User: The target is the ribonuclease P protein component from Tsukamurella.

Target sequence: MLPARYRMSSSRDFATAIKGGRRVGRRSIVVHVMNPAQPAMAFETASPATASERVPGLVVSGNRSMPVVPAPRVGLIVSKAVGNAVARHAVARRLRAAAATLVDELDDGALVVIRALRTATDESSDELAAQLRSGLIKLGAL

Starting minibinder: SRKVYRRLKRLLRIVRESIEQDKFGRTLRAARRVVRLLRSEGIGPEIAESFAEFLREFRRARDSADQVEIMYALKIDIEDFIEELEREN

Modelled complex:
Amino acid sequence: MLPARYRMSSSRDFATAIKGGRRVGRRSIVVHVMNPAQPAMAFETASPATASERVPGLVVSGNRSMPVVPAPRVGLIVSKAVGNAVARHAVARRLRAAAATLVDELDDGALVVIRALRTATDESSDELAAQLRSGLIKLGAL
Amino acid sequence: SRKVYRRLKRLLRIVRESIEQDKFGRTLRAARRVVRLLRSEGIGPEIAESFAEFLREFRRARDSADQVEIMYALKIDIEDFIEELEREN
């Protein structure tokens, strides 16, 4: 059960995660992650290497309101490779349950796309969650 | 069947444009035409049924998240079928 606020509902966000993100394969899924863009604030003081090599994910903006960064968004791709409609819907439910156990650990603005592979029908939601966690750790999203 | 291959390539182009525009009406119409072509030529009956099922799922979808996921699943199936046809050359 993945809350609606965590569901990816924009085709553009899917494309961003798949084309611009990093990916990793596991036994029964491929995981794509695109980290959120951070707005540059005020200083275009030419990026000395130190500015561009600061710790990722930690930016102090200095002042005023920042754009609202949405919750992490998760989208699924469950194609005919998985099986018929019954099998595809069952795998999608398990993947949403797996994602629901992990979304609170993701950074706001993160885009995650999970593609099910042929073997996904053999996996429980716990097994998919373990594979998803492993993939997210490999990609530095957890 | 070179006619099927050309129609699939056109459908894939339309899907990609539809994704960029977040509008899927052209894709739905083009996919229906591909299903009819496959059935009339007796080619890929399992693929034709798969595409037809995605079209039914899209019509029944409750929200845009479901619709986009269905569209991406369809895109993958189109790509896979095109690759299959290209390997046969």

Advisor: All structures and outcomes here are computed predictions, untested by experiment.

User: What happens with Q to A at position 21, I to T at 47, F to R at 54 and S to A at 64?

Advisor: The modelled interface is about as good as before, so the start remains the working design. In binder helix 3, T47 hydrogen-bonds to target K80, where isoleucine packed. Binder R54 bonds to the target's V78 backbone but brings a positive charge near its R88, effects that may cancel. Positions 21 and 64 make little contact either way.

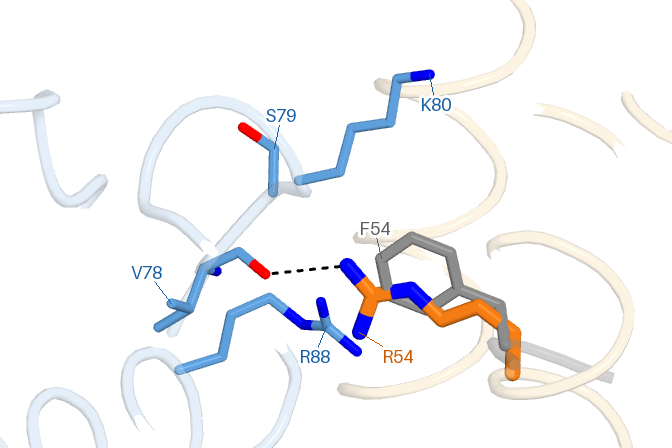
F to R at position 54, old side chain gray and new orange, with target V78, S79, K80 and R88 in blue. Dashes in these pictures mark polar contacts in a single prediction; only those that persist from model to model count as bonds in the text.

User: And S to A at position 50 with D to S at 63?

Advisor: The modelled interface improves, and this becomes the working design. Position 50, in helix 3, still rests against target K80, while loop position 63 only grazes target R7. Binder E53 gains a salt bridge to target R88, though helix 3 loses some packing. The contacts do not clearly explain the gain or assign it to either mutation.

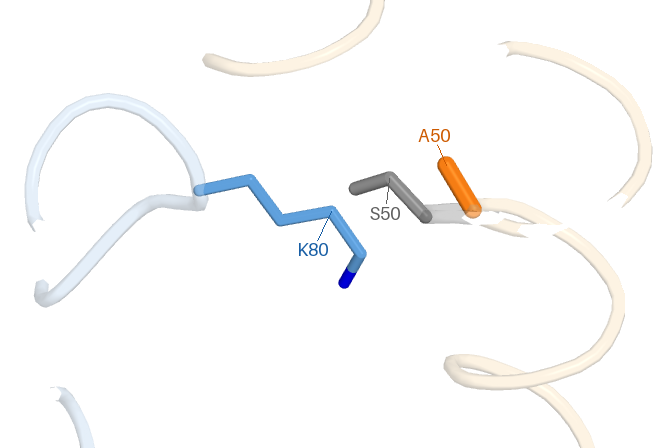
S to A at position 50, beside target K80.

User: What about E to D at position 53 and D to Q at 77?

Advisor: These are expected to hurt badly. The shorter D53 in binder helix 3 keeps its salt bridge to target K80 but loses target R88. In helix 4, neutral Q77 keeps the bond to that lysine's backbone without pairing with its charge. Whether either loss explains so large a drop is unclear.

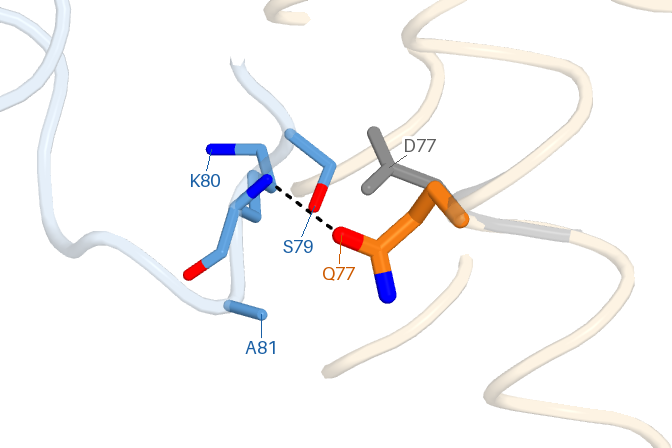
D to Q at position 77, with target S79, K80 and A81.

User: Q to L at position 21, E to Y at 57, E to V at 69 and Y to F at 72?

Advisor: The modelled interface deteriorates sharply, leaving no reliable placement. Binder E57 loses the charge that paired with target R88, and E69 in helix 4 the charge that paired with target R7 and R96. Binder Y72 loses the hydroxyl that bonded to the backbone of target S11 and A15. Any of these could matter.

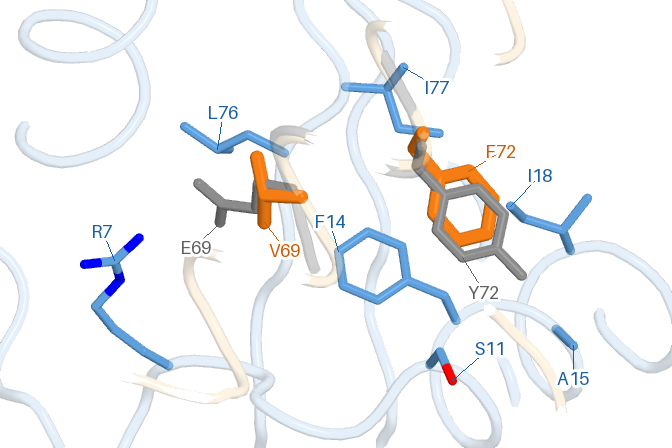
Y to F at position 72 and E to V at 69, overlaid on the earlier pose, with target R7, F14, I18 and L76.

User: How do E to Q at position 69 and A to L at 73 fare?

Advisor: They are expected to hurt greatly, and the binding mode becomes uncertain. Glutamine keeps the size of binder E69 but lacks its charge for target R7 and R96. Leucine, a turn along helix 4, may crowd target I77, V78 and S79, which alanine just brushed.

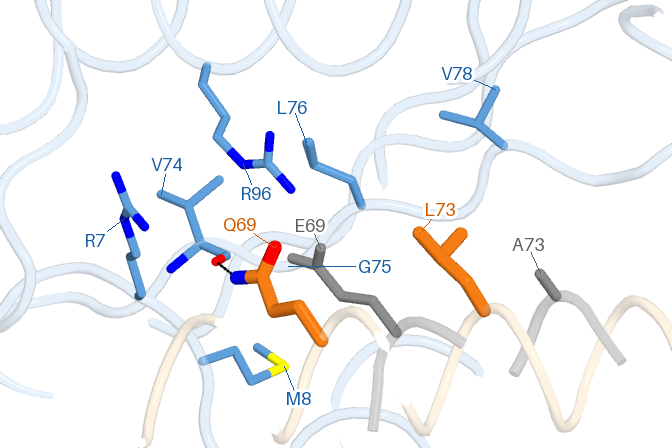
E to Q at position 69 and A to L at 73, with target R7, L76, V78 and R96.

User: I to T at position 19, A to S at 65, E to D at 69 and I to V at 76?

Advisor: Here the modelled interface deteriorates. Binder D69 keeps both salt bridges but loses the packing on target F14 and L76 and the bond to the latter's backbone, plausibly because it is shorter. Binder Y72 also loses its hydrogen bonds. New contacts, including binder S65 bonding to the target's M8 backbone, do not compensate.

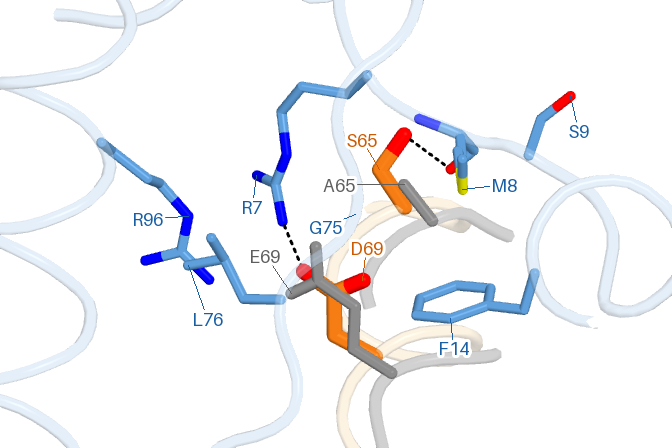
E to D at position 69 and A to S at 65, with target R7, M8, F14, L76 and R96.

User: What of E to R at position 57, A to V at 65, Y to F at 72 and A to T at 73?

Advisor: This set is expected to hurt severely, with no dependable docking. Binder R57 would face its former partner, target R88, with a like charge. Helix 4 loses the tyrosine hydroxyl and gains branched side chains at two small positions near the target. Repulsion, lost bonds and crowding are all plausible.

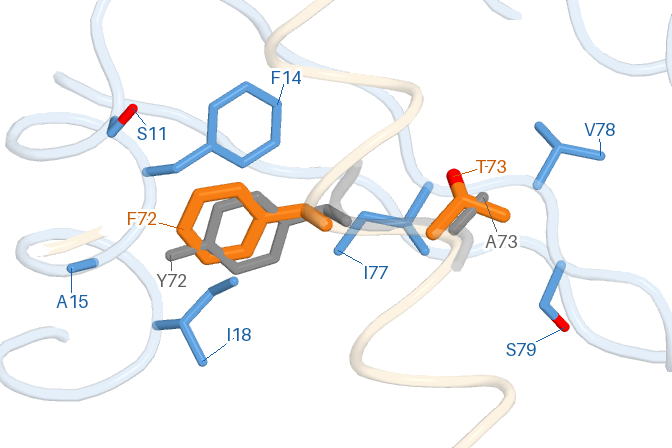
Y to F at position 72 and A to T at 73, with target S11, F14, I18 and I77.

User: E to Q at position 20, A to G at 50, E to A at 53 and A to G at 65?

Advisor: The modelled interface deteriorates. Binder A53 cannot form the salt bridges to target K80 and R88. The glycines give up packing, on target K80 from position 50 and on target R7 and S9 from position 65, and may also loosen their helices.

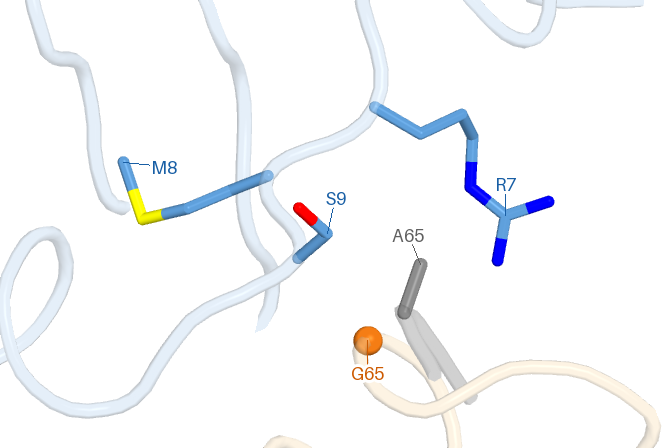
A to G at position 65, with target R7, M8 and S9.

User: F to L at position 24, A to S at 50, E to R at 53 and E to A at 69?

Advisor: Together they are expected to hurt a great deal, and no trustworthy pose emerges. Binder A69 lacks the charge for target R7 and R96 and the length that reached target F14. Binder R53 would put a positive charge beside target K80 and R88. Both helices probably lose charge complementarity.

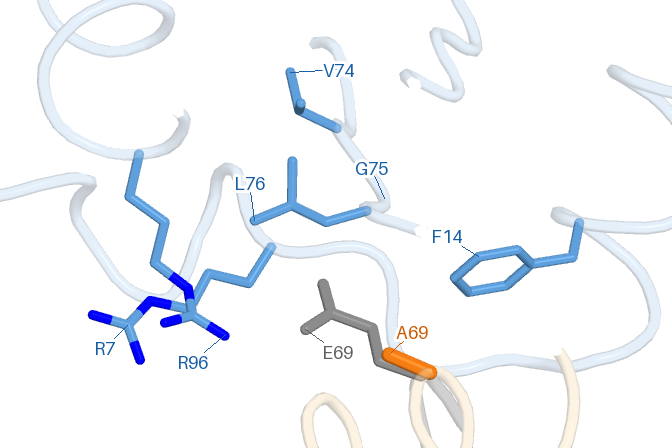
E to A at position 69, with target R7, F14, L76 and R96.

User: How about E to R at position 53, E to K at 57, A to G at 65 and D to E at 77?

Advisor: The modelled interface deteriorates markedly, and the binder has no settled position. Two helix 3 glutamates that paired with target R88 become positive, so repulsion is a likely contributor, though the two helix 4 mutations may share the blame.

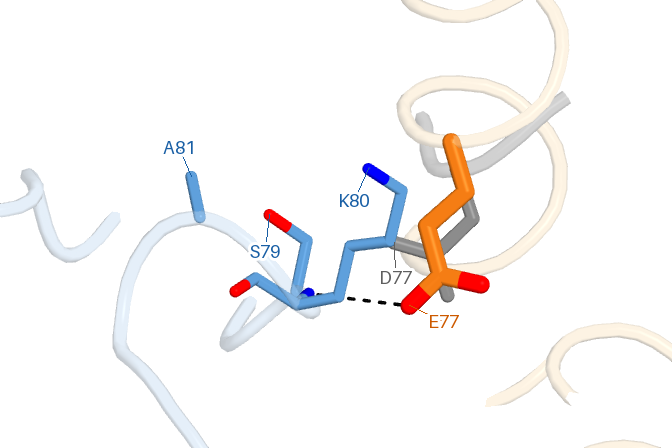
D to E at position 77, with target S79, K80 and A81.

User: D to E at position 22, I to T at 47, D to S at 77 and D to E at 80?

Advisor: These are expected to help, and all four join the working design. The longer E22, in a binder loop, lies against target S11 and bonds to its backbone. Binder T47 now touches target K80, while S77 keeps the bond to that lysine's backbone without the salt bridge. Binder E80 reaches target S79 and R115. Elsewhere, binder E20 pairs with target K19 and binder E53 lets go of target R88, so the bridges from positions 53 and 77 appear dispensable. No single mutation can take the credit.

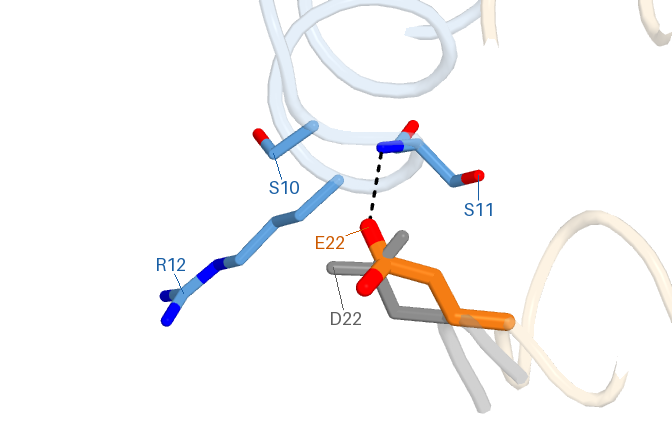
D to E at position 22, with target S10, S11 and R12.

User: I to F at position 19, E to P at 53, Y to W at 72 and E to S at 80?

Advisor: The modelled interface deteriorates steeply. Binder W72 still covers target F14, I18 and I77, but binder F19 loses the backbone bond to target S11, and S80 loses hold of target S79 and R115. Proline may distort helix 3, where position 53 rested on target A85.

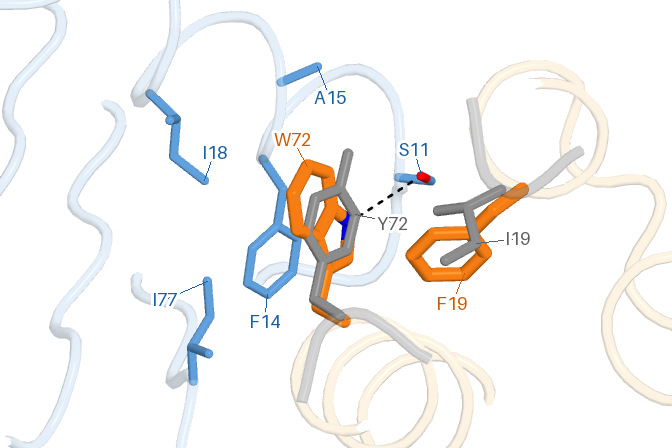
Y to W at position 72 and I to F at 19, with target S11, F14, I18 and I77.

User: And I to V at position 76 with E to A at 80?

Advisor: The modelled interface holds steady, and the working design stays. Binder V76 sits against target I77 and S79 as isoleucine did. Binder A80 drops the hydrogen bond to target S79 and the salt bridge to target R115, suggesting that these contribute little.

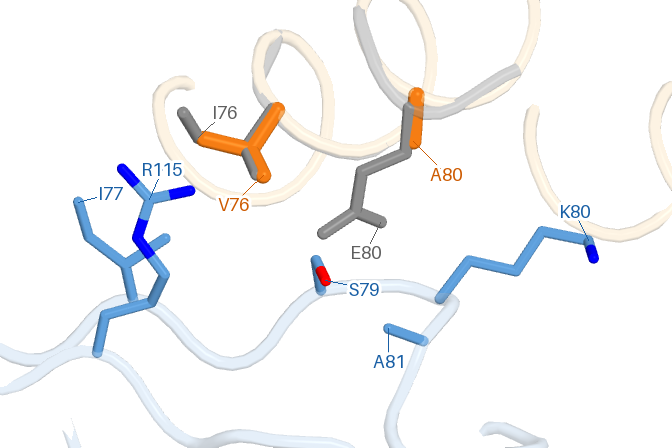
I to V at position 76 and E to A at 80, with target I77, S79 and R115.

User: E to I at position 57, V to H at 68, E to M at 69 and A to G at 73?

Advisor: This mutant is expected to hurt heavily, and its placement is unresolved. Methionine has roughly the length of binder E69 but cannot pair with target R7 and R96, nor can isoleucine with target R88. Histidine may also fit poorly where binder V68 met target S10 and F14.

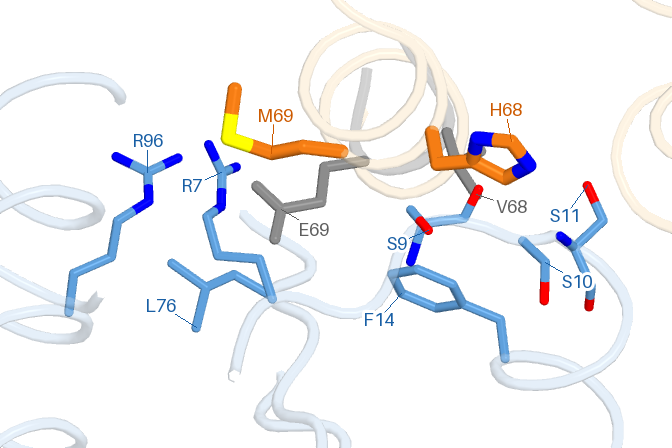
E to M at position 69 and V to H at 68, overlaid on the earlier pose, with target R7, S10, F14 and R96.

User: What comes of Y to E at position 5, V to A at 68, Y to Q at 72 and I to T at 76?

Advisor: The modelled interface deteriorates drastically. The three helix 4 positions become smaller or more polar and leave the target patch around F14, I18 and I77, which suggests it needs nonpolar cover. Position 5, in helix 1, makes no lasting contact in either form.

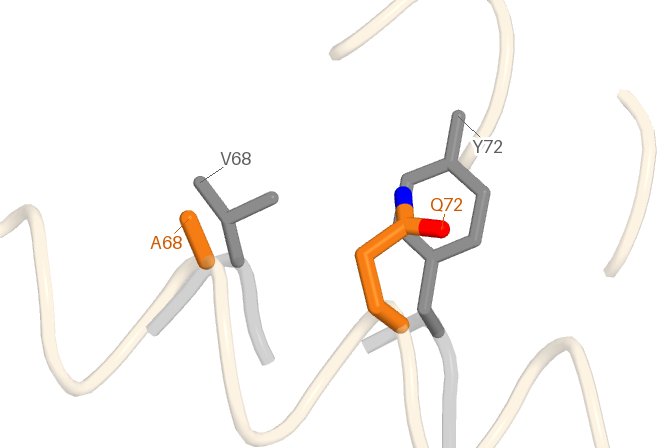
Y to Q at position 72 and V to A at 68, with the old binder overlaid on the new pose and no target residue near enough to draw.

User: F to W at position 51 and E to M at 57?

Advisor: This helix 3 pair is expected to hurt substantially. Binder M57 loses the salt bridge to target R88 and the hydrogen bond to target H89, while W51 makes no stable contact. Binder E20 and E22 lose contacts too, suggesting a shift caused by lost charge, added bulk or both.

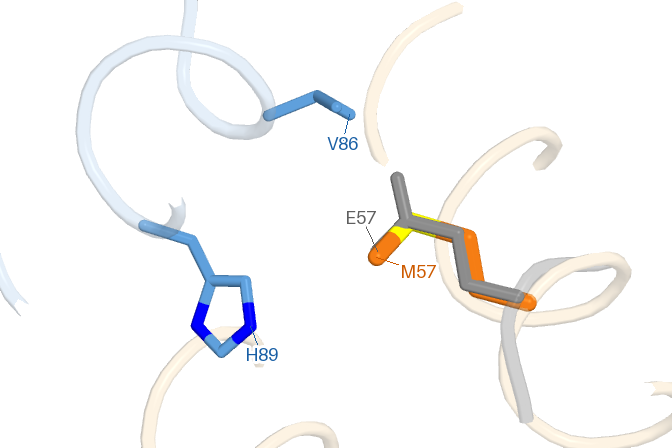
E to M at position 57, with the old binder overlaid on the new pose, near target V86 and H89.

User: D to S at position 66 and E to A at 69?

Advisor: The modelled interface deteriorates severely, with no credible bound arrangement. Both helix 4 acids paired with target R7, and binder E69 also with target R96, so those arginines probably lose their partners.

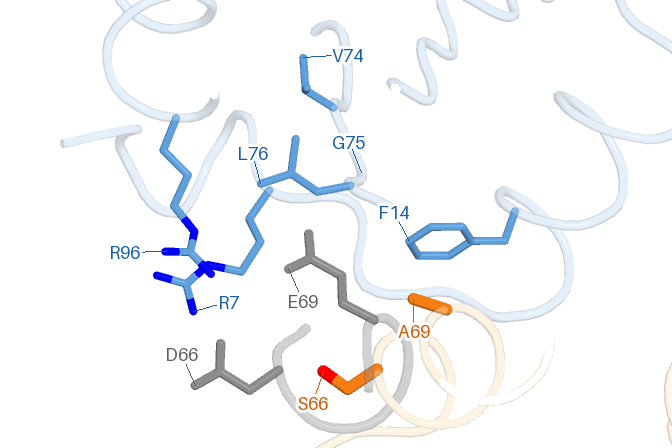
E to A at position 69 and D to S at 66, with target R7, F14, L76 and R96.

User: What about S to A at position 64 and E to D at 69?

Advisor: They are expected to hurt. Position 64 skims target S9 either way. Binder D69 again keeps its salt bridges but loses target F14 and L76. Since A64 appeared in a mutant with no net change, the shorter acid is the likelier cause: reach seems to matter alongside charge.

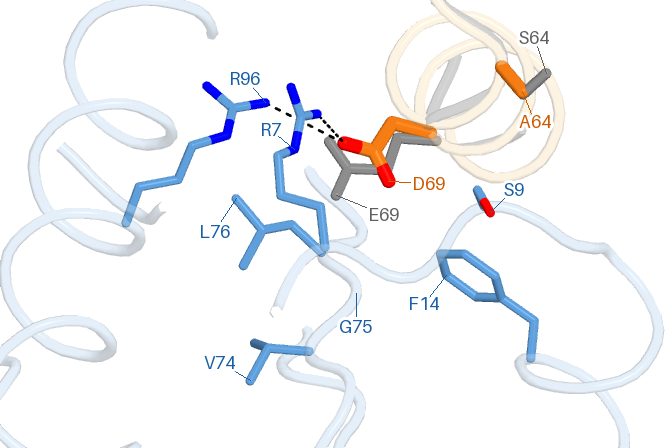
E to D at position 69 and S to A at 64, with target R7, S9, F14, L76 and R96.

User: E to K at position 20, E to V at 57, E to I at 69 and A to Q at 73?

Advisor: The modelled interface deteriorates greatly, and the pose is uncertain. Binder K20, in helix 1, would face target K19 with a like charge, and nonpolar residues replace the acids serving target R88, R7 and R96. Charge mismatch is plausible, as is crowding from binder Q73.

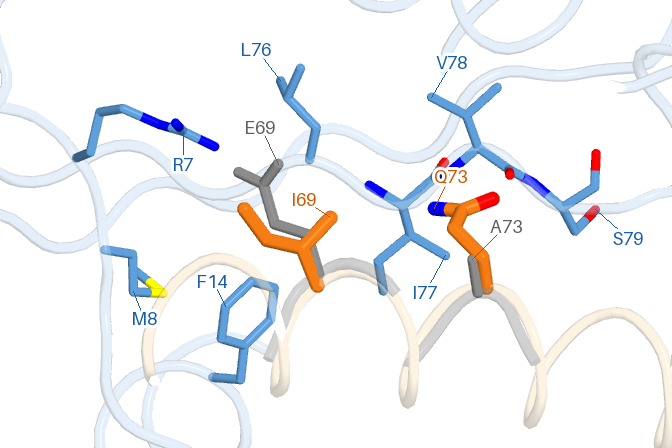
E to I at position 69 and A to Q at 73, overlaid on the earlier pose, with target R7, F14, L76 and I77.

User: Which design is best overall?

Advisor: The one carrying E22, T47, A50, S63, S77 and E80. Its modelled interface improves on the start and is confidently predicted.

Final sequence: SRKVYRRLKRLLRIVRESIEQEKFGRTLRAARRVVRLLRSEGIGPETAEAFAEFLREFRRARSSADQVEIMYALKISIEEFIEELEREN

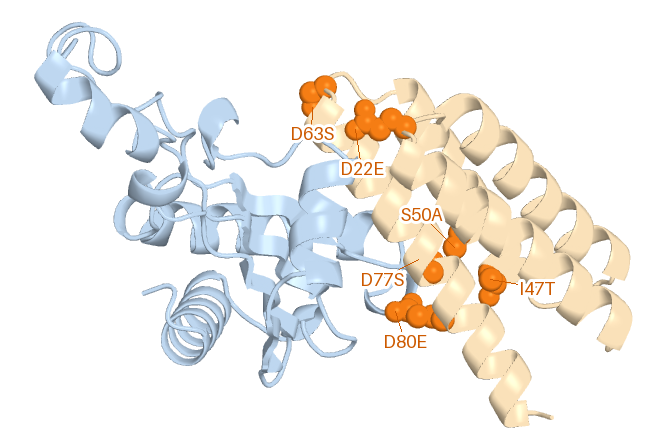
The final complex, target pale blue and binder pale orange, with side chains that differ from the start as orange spheres.

User: What does this target want from a binder?

Advisor: The predictions favor nonpolar packing flanked by acids. On binder helix 4, glutamate at 69 pairs with target R7 and R96 while reaching target F14 and L76. Every mutant replacing it fares worse, least so with aspartate. Binder V68, Y72 and isoleucine or valine at 76 cover the target's F14, I18 and I77. Binder D66 meets target R7, and E57 on helix 3 meets target R88 and H89. Acids at binder positions 77 and 80 appear optional.

The predictions disfavor positive charges at binder positions 53 and 57, uncharged residues at 57 and 69, stripping helix 4 of its nonpolar side chains, larger residues at 73, and glycine or proline in the contacting helices. These preferences are inferred from combined mutations, so each alone is less certain than the overall pattern.